Engineer: The binder covers a patch of loops, strands and helices on a bacterial Ada DNA repair metal-binding domain-containing protein.

The target is: MDEDALYDAFLARDAAHNGTVWAGVTSTGIYCRFTCTARKPLRKNTRFFNSPEAARAAGLRACKRCDPDSA

The starting antibody Fv is: VH: EVQLLESGGGLVQPGGSLRLSCAASGFTFSDYLMNWVRQAPGKGLEWVSSILPDGSKTYYADSLKGRFTISRDNSKNTLYLQMNSLRAEDTAVYYCARAQTAAFDIWGQGTLVTVSS VL: QSVLTQPPSASGTPGQRVTISCTGTSSLIGALDQVSWYQQLPGTAPKLLIYGADKRPSGVPNRFSGSKSGTSASLAISGLRSEDFADYYCGTFDPSLIRWVFGGGTRLEIK

The two are predicted to dock like this:
Amino acid sequence: MDEDALYDAFLARDAAHNGTVWAGVTSTGIYCRFTCTARKPLRKNTRFFNSPEAARAAGLRACKRCDPDSA
Amino acid sequence: EVQLLESGGGLVQPGGSLRLSCAASGFTFSDYLMNWVRQAPGKGLEWVSSILPDGSKTYYADSLKGRFTISRDNSKNTLYLQMNSLRAEDTAVYYCARAQTAAFDIWGQGTLVTVSS
Amino acid sequence: QSVLTQPPSASGTPGQRVTISCTGTSSLIGALDQVSWYQQLPGTAPKLLIYGADKRPSGVPNRFSGSKSGTSASLAISGLRSEDFADYYCGTFDPSLIRWVFGGGTRLEIK
């Protein structure tokens, strides 16, 4: 699935990707599950990762609101 | 005030070993990806290694060929780089750096490692 | 190693605007959305100037700006001052190889 399709799913808070793809918000330095209730970032500030470890290796930190490491 | 202070550099012969330390203060050390970046004299920046906030995974540049080991002690707010089988090409200033926002936002002042016979 | 290409040098006069480019290979096109820029004054450690292609950390003057267009990222410095004499590096995280990469650096001279 390309990143534009992932971003559409992220905006929609689509639960289908929880536990398999994570959204990195590079403007704030956090990574989230798709269902996070926080305001969604612009597309240019969003990257996608196949594991929480990959997001952390990019210097991002877990969102405290959606607790992406537990799902 | 956020601070990173490297130490442990010096002159060493080829094949030797050194252990670098980086003391962190002013932030919650265990929350951040920590990194080593080096710069050979007159050359550019080269990423060396990263370690996850909890220490569970480490990453290395291919150029190291398994000779270096990054580690951290979160109870002491300290990052380490064990360097073995040193070569002349490892001569560089070694910087400790904190990563945030997909960038290195805090850097130490560096410690010089010189590998020469 | 350097899959990010920068010109080796740039120059300008006080008050001028200069631009330093950073071009990635095709494998890094998406990663340039998250490019960072670093200033290294002579004899000092690098300092973060720009992250996320166009964002300034607190304390960085607004005469430093970043942008991205297509396969290139740019650092622009307006109102050049003699203290801007430094080496400038772009960098990013490559998620396909799980590694950090830097450009080769650009020496900016103020005439």
């Amino acid at each position: 699935m390309d990143e534009d399709a992932l971003y559409d799913a992220f905006l929609a808070r689509d639960a289908a990707h929880n536990g398999t793809v994570w959204a990195g918000v590079t403007s704030t330095g956090i990574y989230c599950r798709f269902t996070c209730t926080a305001r969604k970032p612009l597309r240019k500030n969003t990257r996608f990762f196949n594991s929480p470890e990959a997001a952390r290796a990019a210097g991002l930190r877990a969102c405290k609101r959606c607790d992406p490491d537990s799902a | 005030e956020v601070q990173l202070l490297e130490s442990g550099g010096g002159l060493v012969q080829p094949g030797g070993s050194l252990r670098l330390s980086c003391a962190a203060s002013g932030f919650t050390f265990s929350d951040y990806l920590m990194n080593w970046v080096r710069q050979a004299p007159g050359k550019g920046l080269e990423w060396v290694s990263s370690i996850l906030p909890d220490g569970s995974k480490t990453y290395y540049a291919d150029s190291l060929k398994g000779r270096f080991t990054i580690s951290r002690d979160n109870s002491k707010n300290t990052l380490y780089l064990q360097m073995n089988s040193l070569r002349a090409e490892d001569t560089a200033v070694y910087y400790c750096a904190r990563a945030q926002t997909a960038a290195f936002d805090i850097w130490g002042q560096g410690t010089l490692v010189t590998v020469s016979s | 190693q350097s899959v990010l290409t920068q010109p080796p040098s740039a120059s300008g006069t006080p008050g001028q605007r200069v631009t330093i480019s950073c071009t990635g290979t095709s494998s890094l096109i998406g990663a340039l959305d998250q490019v960072s820029w670093y200033q290294q004054l002579p004899g000092t450690a690098p300092k973060l100037l720009i992250y996320g292609a166009d964002k300034r950390p607190s304390g960085v003057p607004n005469r430093f700006s970043g942008s991205k267009s297509g396969t290139s990222a740019s650092l622009a410095i307006s109102g050049l001052r003699s203290e801007d004499f430094a080496d400038y590096y772009c960098g990013t995280f490559d998620p396909s190889l799980i590694r950090w990469v830097f450009g080769g650096g650009t020496r900016l001279e103020i005439k």

How should I read the results?

Analyst: Structures and outcomes alike are computed predictions, plausible but never measured. H: and L: mark the heavy and light chains, target residues have no prefix, and numbering is sequential along each chain. Each variant is built on, and compared with, the incumbent, the best design so far.

Engineer: Does L:P95→I improve binding, or is it a liability?

Analyst: It greatly improves predicted binding and becomes the incumbent. In CDR-L3, proline only grazes R47, whereas isoleucine rests against R47 and F49, probably burying more nonpolar surface. L:Q34 and the L:G30 backbone also gain hydrogen bonds to R47.

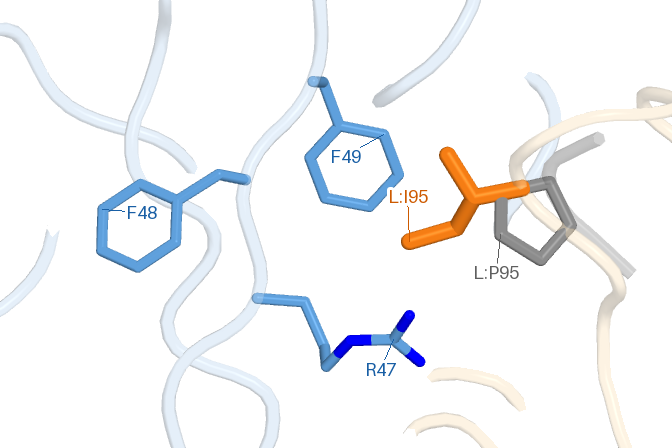
L:P95→I beside R47, F48 and F49, with the old side chain gray, the new one orange and target residues blue. The close-ups each come from a single predicted structure, whose polar contacts are dashed; the text follows the consensus of the predictions, so the two can differ.

Engineer: Would L:F93→G with L:I95→Y hurt how it sticks?

Analyst: Yes, it's predicted to hurt badly, so the incumbent stays. These CDR-L3 positions cover A57 and A58, and R47 and F49, respectively. The variant has no reliable placement on the target, so its contacts are unknown, and neither mutation can be blamed individually.

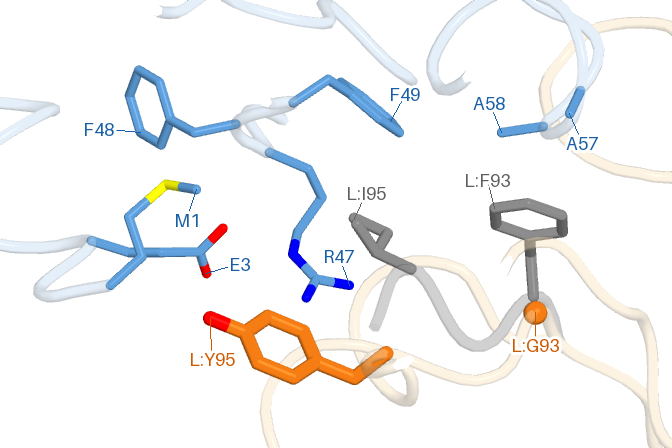
L:F93→G and L:I95→Y laid onto the incumbent's pose, near R47, F49, A57 and A58.

Engineer: I'm worried L:Q34→F might wreck binding. Should I be?

Analyst: No, predicted binding barely moves, and it isn't kept. This CDR-L1 glutamine hydrogen-bonds to T26, R47 and the K44 backbone. Phenylalanine gives up those bonds but still leans on T26 and R47 and reaches F49, apparently an even trade.

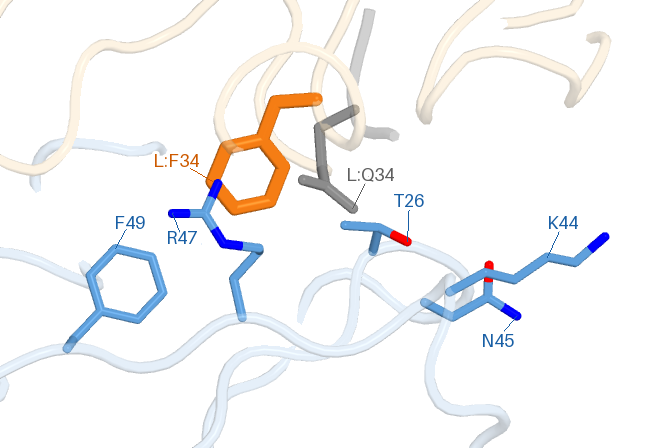
L:Q34→F among T26, K44, N45, R47 and F49.

Engineer: With H:T101→Q, would you call it a stronger or weaker binder?

Analyst: Neither; it's modelled as comparable and isn't kept. In CDR-H3, threonine only skims T26 through G29, plus G59 and L60. Glutamine hydrogen-bonds to the S27 backbone and lies against T28 and G29, while its own backbone bonds to G59's. These contacts don't explain the flat result.

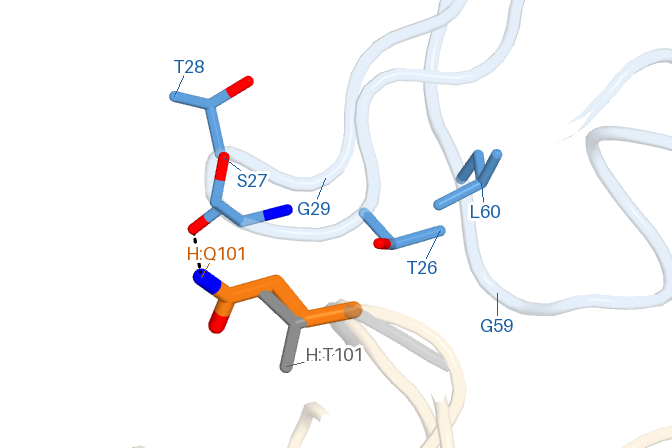
H:T101→Q beside T26 through G29, G59 and L60.

Engineer: Is L:F93→L an improvement or a liability?

Analyst: A large predicted liability, so L:F93 stays. The ring spans A57 and A58, while leucine reaches only A58. L:I98 picks up A57, but hydrogen bonds from L:W100 to the A57 backbone and from L:Q34 to R47 disappear. A broad ring probably covers these small alanines better and steadies its neighbours.

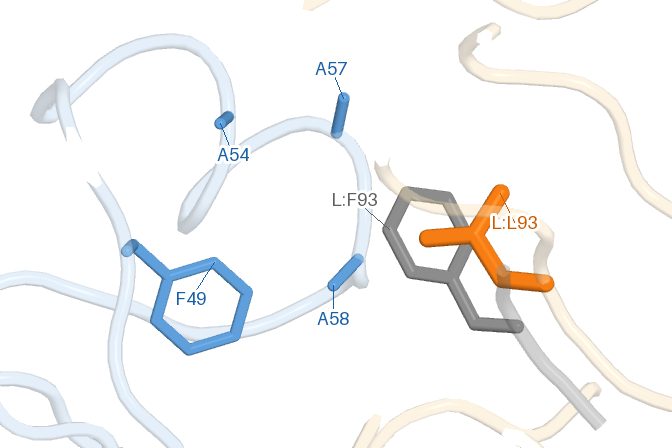
L:F93→L near F49, A54, A57 and A58.

Engineer: Would L:Y51→V with L:F93→I hurt?

Analyst: Yes, predicted binding is far worse, and both are dropped. The framework tyrosine brushes T26 and S27, while valine makes no lasting contact. Isoleucine at L:93 retains only A58, and R47 loses its hydrogen bonds from L:G30 and L:Q34. That resembles the leucine result, though the valine may contribute.

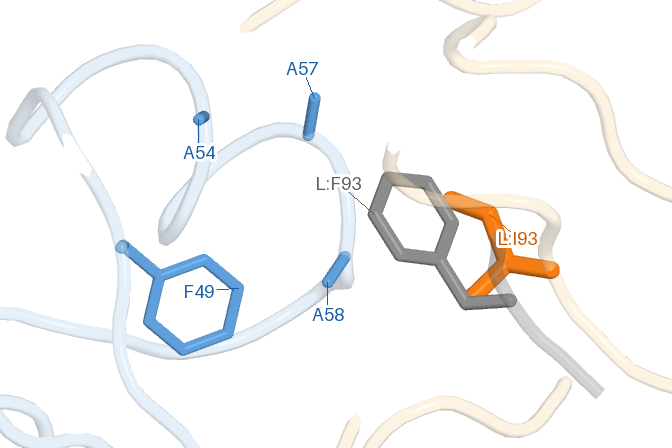
L:F93→I near F49, A54, A57 and A58.

Engineer: Should I worry about L:G30→W with L:I98→M?

Analyst: Yes, binding is predicted to worsen, so the incumbent holds. In CDR-L1, tryptophan leans on R43, and glycine's backbone bond to R47 goes. In CDR-L3, methionine touches A54 just as isoleucine does. The backbone bond between H:A102 and A58 also vanishes, suggesting a shifted fit that either mutation could cause.

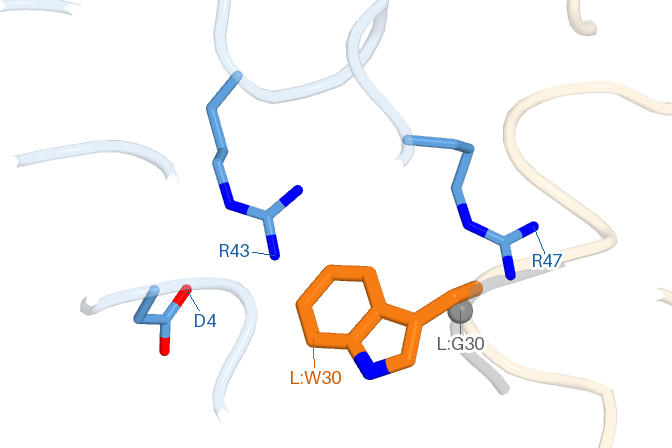
L:G30→W near D4, R43 and R47.

Engineer: Would H:L33→S make a stronger or weaker binder?

Analyst: Stronger, by prediction, and it's the new incumbent. This CDR-H1 leucine sits against A57 and G59. Serine instead hydrogen-bonds to the R56 backbone, and H:T101 gains a backbone bond with G59. A small hydroxyl side chain likely suits the exposed backbone here and lets CDR-H3 settle.

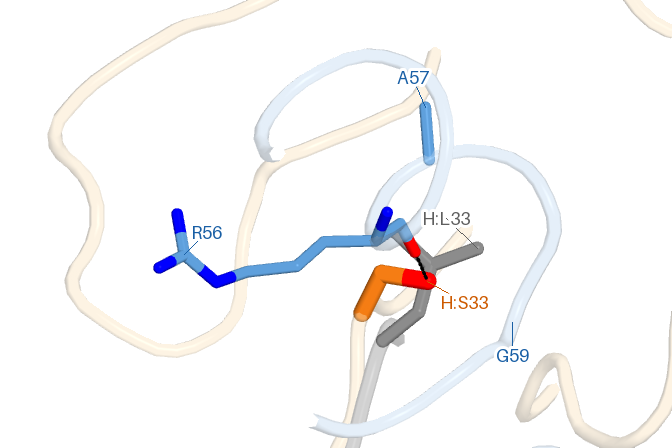
H:L33→S beside R56, A57 and G59.

Engineer: Does L:G30→E help, or is it a liability?

Analyst: Neither; it's predicted to be neutral, and glycine stays. Glutamate forms a salt bridge with R43, but comes close to the like charges of E3 and D4, and the backbone bond to R47 is lost. Gains and costs plausibly cancel.

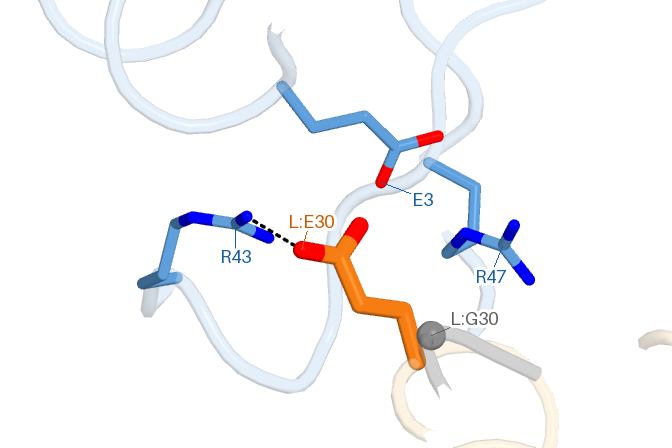
L:G30→E near E3, R43 and R47.

Engineer: Would H:S33→T with L:Y51→H hurt?

Analyst: No, the prediction shows no real effect, and neither is kept. Threonine preserves the hydroxyl and its bond to the R56 backbone. Histidine, like tyrosine, hardly reaches T26 and S27.

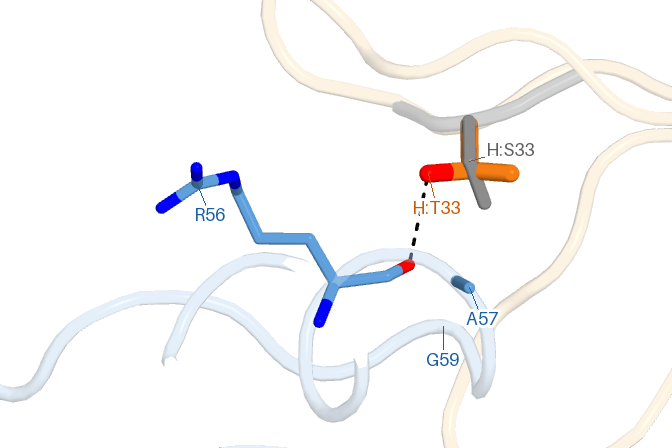
H:S33→T beside R56, A57 and G59.

Engineer: I'm worried about combining H:T101→Q with L:Q34→F. Should I be?

Analyst: No, binding is predicted to improve, and both join the incumbent. H:Q101 keeps the backbone bond with G59, touches G29 and hydrogen-bonds to the T26 and S27 backbones. L:F34 trades glutamine's hydrogen bonds for broad contact with T26, N45, T46, R47 and F49. L:D33 leaves K44 for a salt bridge with R43, and L:F93 reaches F49.

Each mutation was neutral alone, but that was before H:S33 arrived. The gain could reflect cooperation between them, the new background, or both.

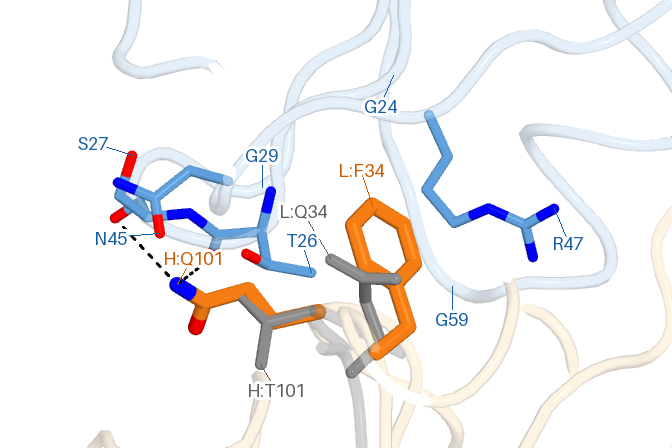
L:Q34→F and H:T101→Q around T26, S27, G29, N45, R47 and G59.

Engineer: With L:F34→G and L:F93→Y, is it stronger or weaker?

Analyst: Much weaker in the prediction, so both phenylalanines stay. Glycine abandons the broad contact at L:34 and scarcely meets R47. Tyrosine retains F49, A57 and A58 and adds A54, including a hydrogen bond to its backbone. The missing L:34 ring is the likelier cause, but tyrosine isn't tested alone.

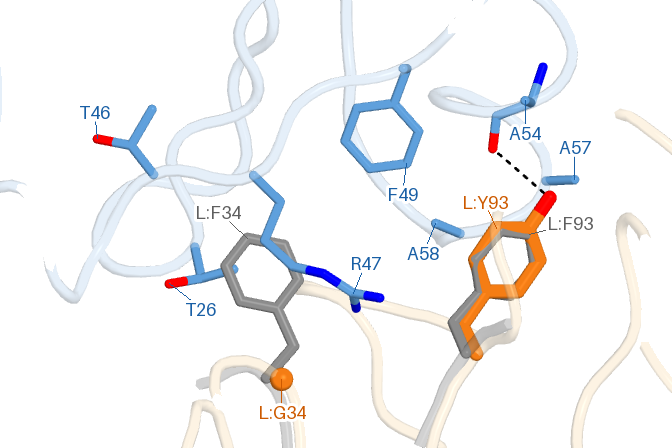
L:F34→G and L:F93→Y near T26, R47, F49, A54, A57 and A58.

Engineer: Does L:G52→R with L:D54→R improve things, or is it a liability?

Analyst: It's a severe predicted liability and is discarded. Both sit in CDR-L2. Where glycine just skirts T26, L:R52 contacts T26 and S27 and hydrogen-bonds to N45. But L:R54 loses aspartate's salt bridge with K44, L:D33 loses its bridge with R43, and L:F34 slips off N45 and T46. Added positive charge probably suits this basic stretch poorly.

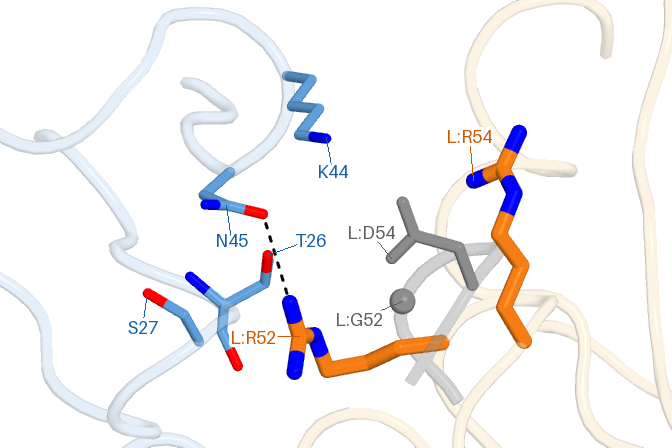
L:G52→R and L:D54→R near T26, S27, K44 and N45.

Engineer: Would H:S33→R hurt?

Analyst: Yes, it's predicted to hurt greatly, and serine stays. In place of a design anchored to the R56 backbone, we get one with no dependable bound arrangement. Arginine may be too long for this site, or repelled by nearby target arginines.

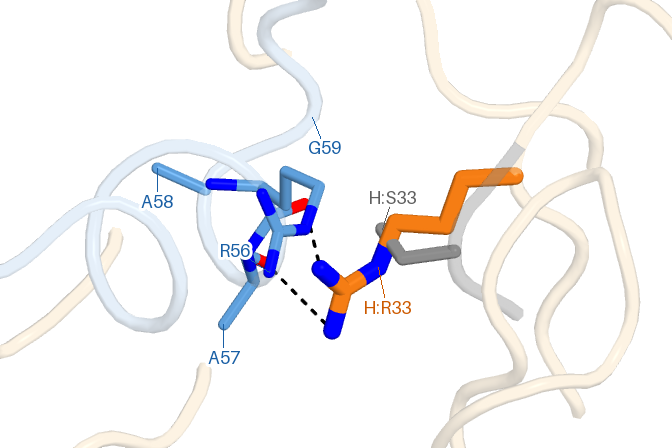
H:S33→R near R56, A57, A58 and G59.

Engineer: Should I fear H:D31→N?

Analyst: No, it seems to leave predicted binding alone, and isn't adopted. This CDR-H1 aspartate only grazes R61, and asparagine has no consistent contact, so the charge apparently contributes little.

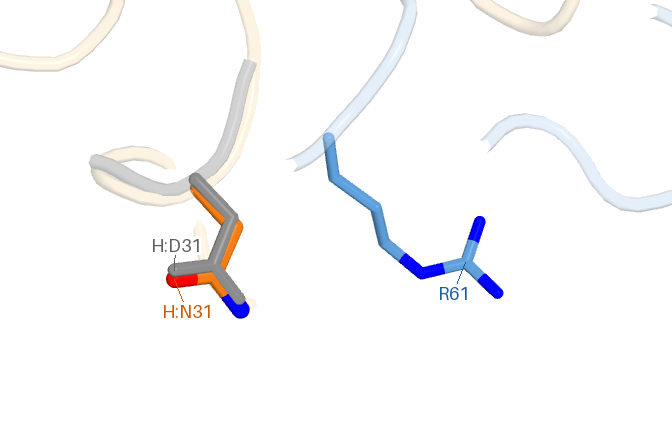
H:D31→N near R61.

Engineer: And would H:Y32→K be stronger or weaker?

Analyst: Neither; it's computed to be comparable, so tyrosine stays. In CDR-H1 it hydrogen-bonds to R61, while lysine holds no contact with the target. That bond appears dispensable.

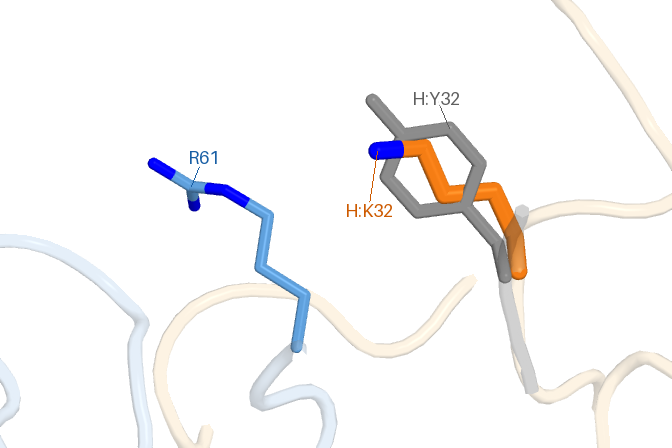
H:Y32→K near R61.

Engineer: Which design comes out best overall?

Analyst: The one carrying L:P95→I, H:L33→S, H:T101→Q and L:Q34→F. It's predicted to bind far better than the start, with a confidently modelled interface.

Its sequence is: VH: EVQLLESGGGLVQPGGSLRLSCAASGFTFSDYSMNWVRQAPGKGLEWVSSILPDGSKTYYADSLKGRFTISRDNSKNTLYLQMNSLRAEDTAVYYCARAQQAAFDIWGQGTLVTVSS VL: QSVLTQPPSASGTPGQRVTISCTGTSSLIGALDFVSWYQQLPGTAPKLLIYGADKRPSGVPNRFSGSKSGTSASLAISGLRSEDFADYYCGTFDISLIRWVFGGGTRLEIK

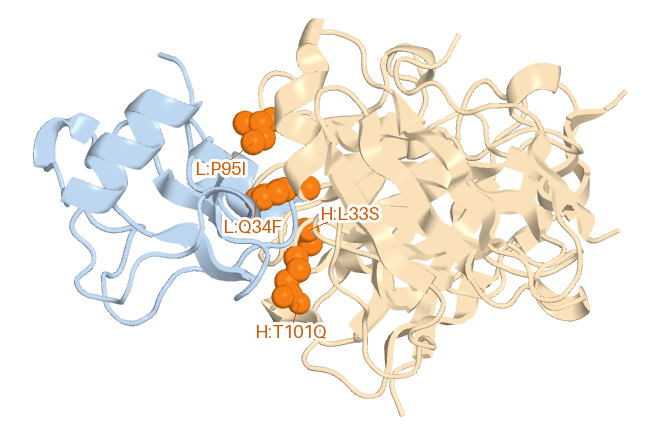
The whole final complex, with the target pale blue, the binder pale orange and side chains that differ from the start as orange spheres.

Engineer: So what does this target want from a binder?

Analyst: The predictions favor nonpolar cover over R47, F49, A57 and A58: isoleucine at L:95, phenylalanine at L:93, and phenylalanine at L:34 alongside H:Q101. They also favor polar groups that meet exposed target backbone, with a small hydroxyl at H:33 for R56 and glutamine at H:101 for T26 and S27. Acidic L:D33 and L:D54 complement R43 and K44, though neither is tested alone. The contacts from H:31 and H:32 to R61 look tolerant of change.

The predictions argue against swapping the L:93 ring for an aliphatic side chain or putting arginine at H:33. From paired mutations, and so less certainly, they also disfavor stripping the L:34 ring, adding arginines to CDR-L2, and combining L:W30 with L:M98.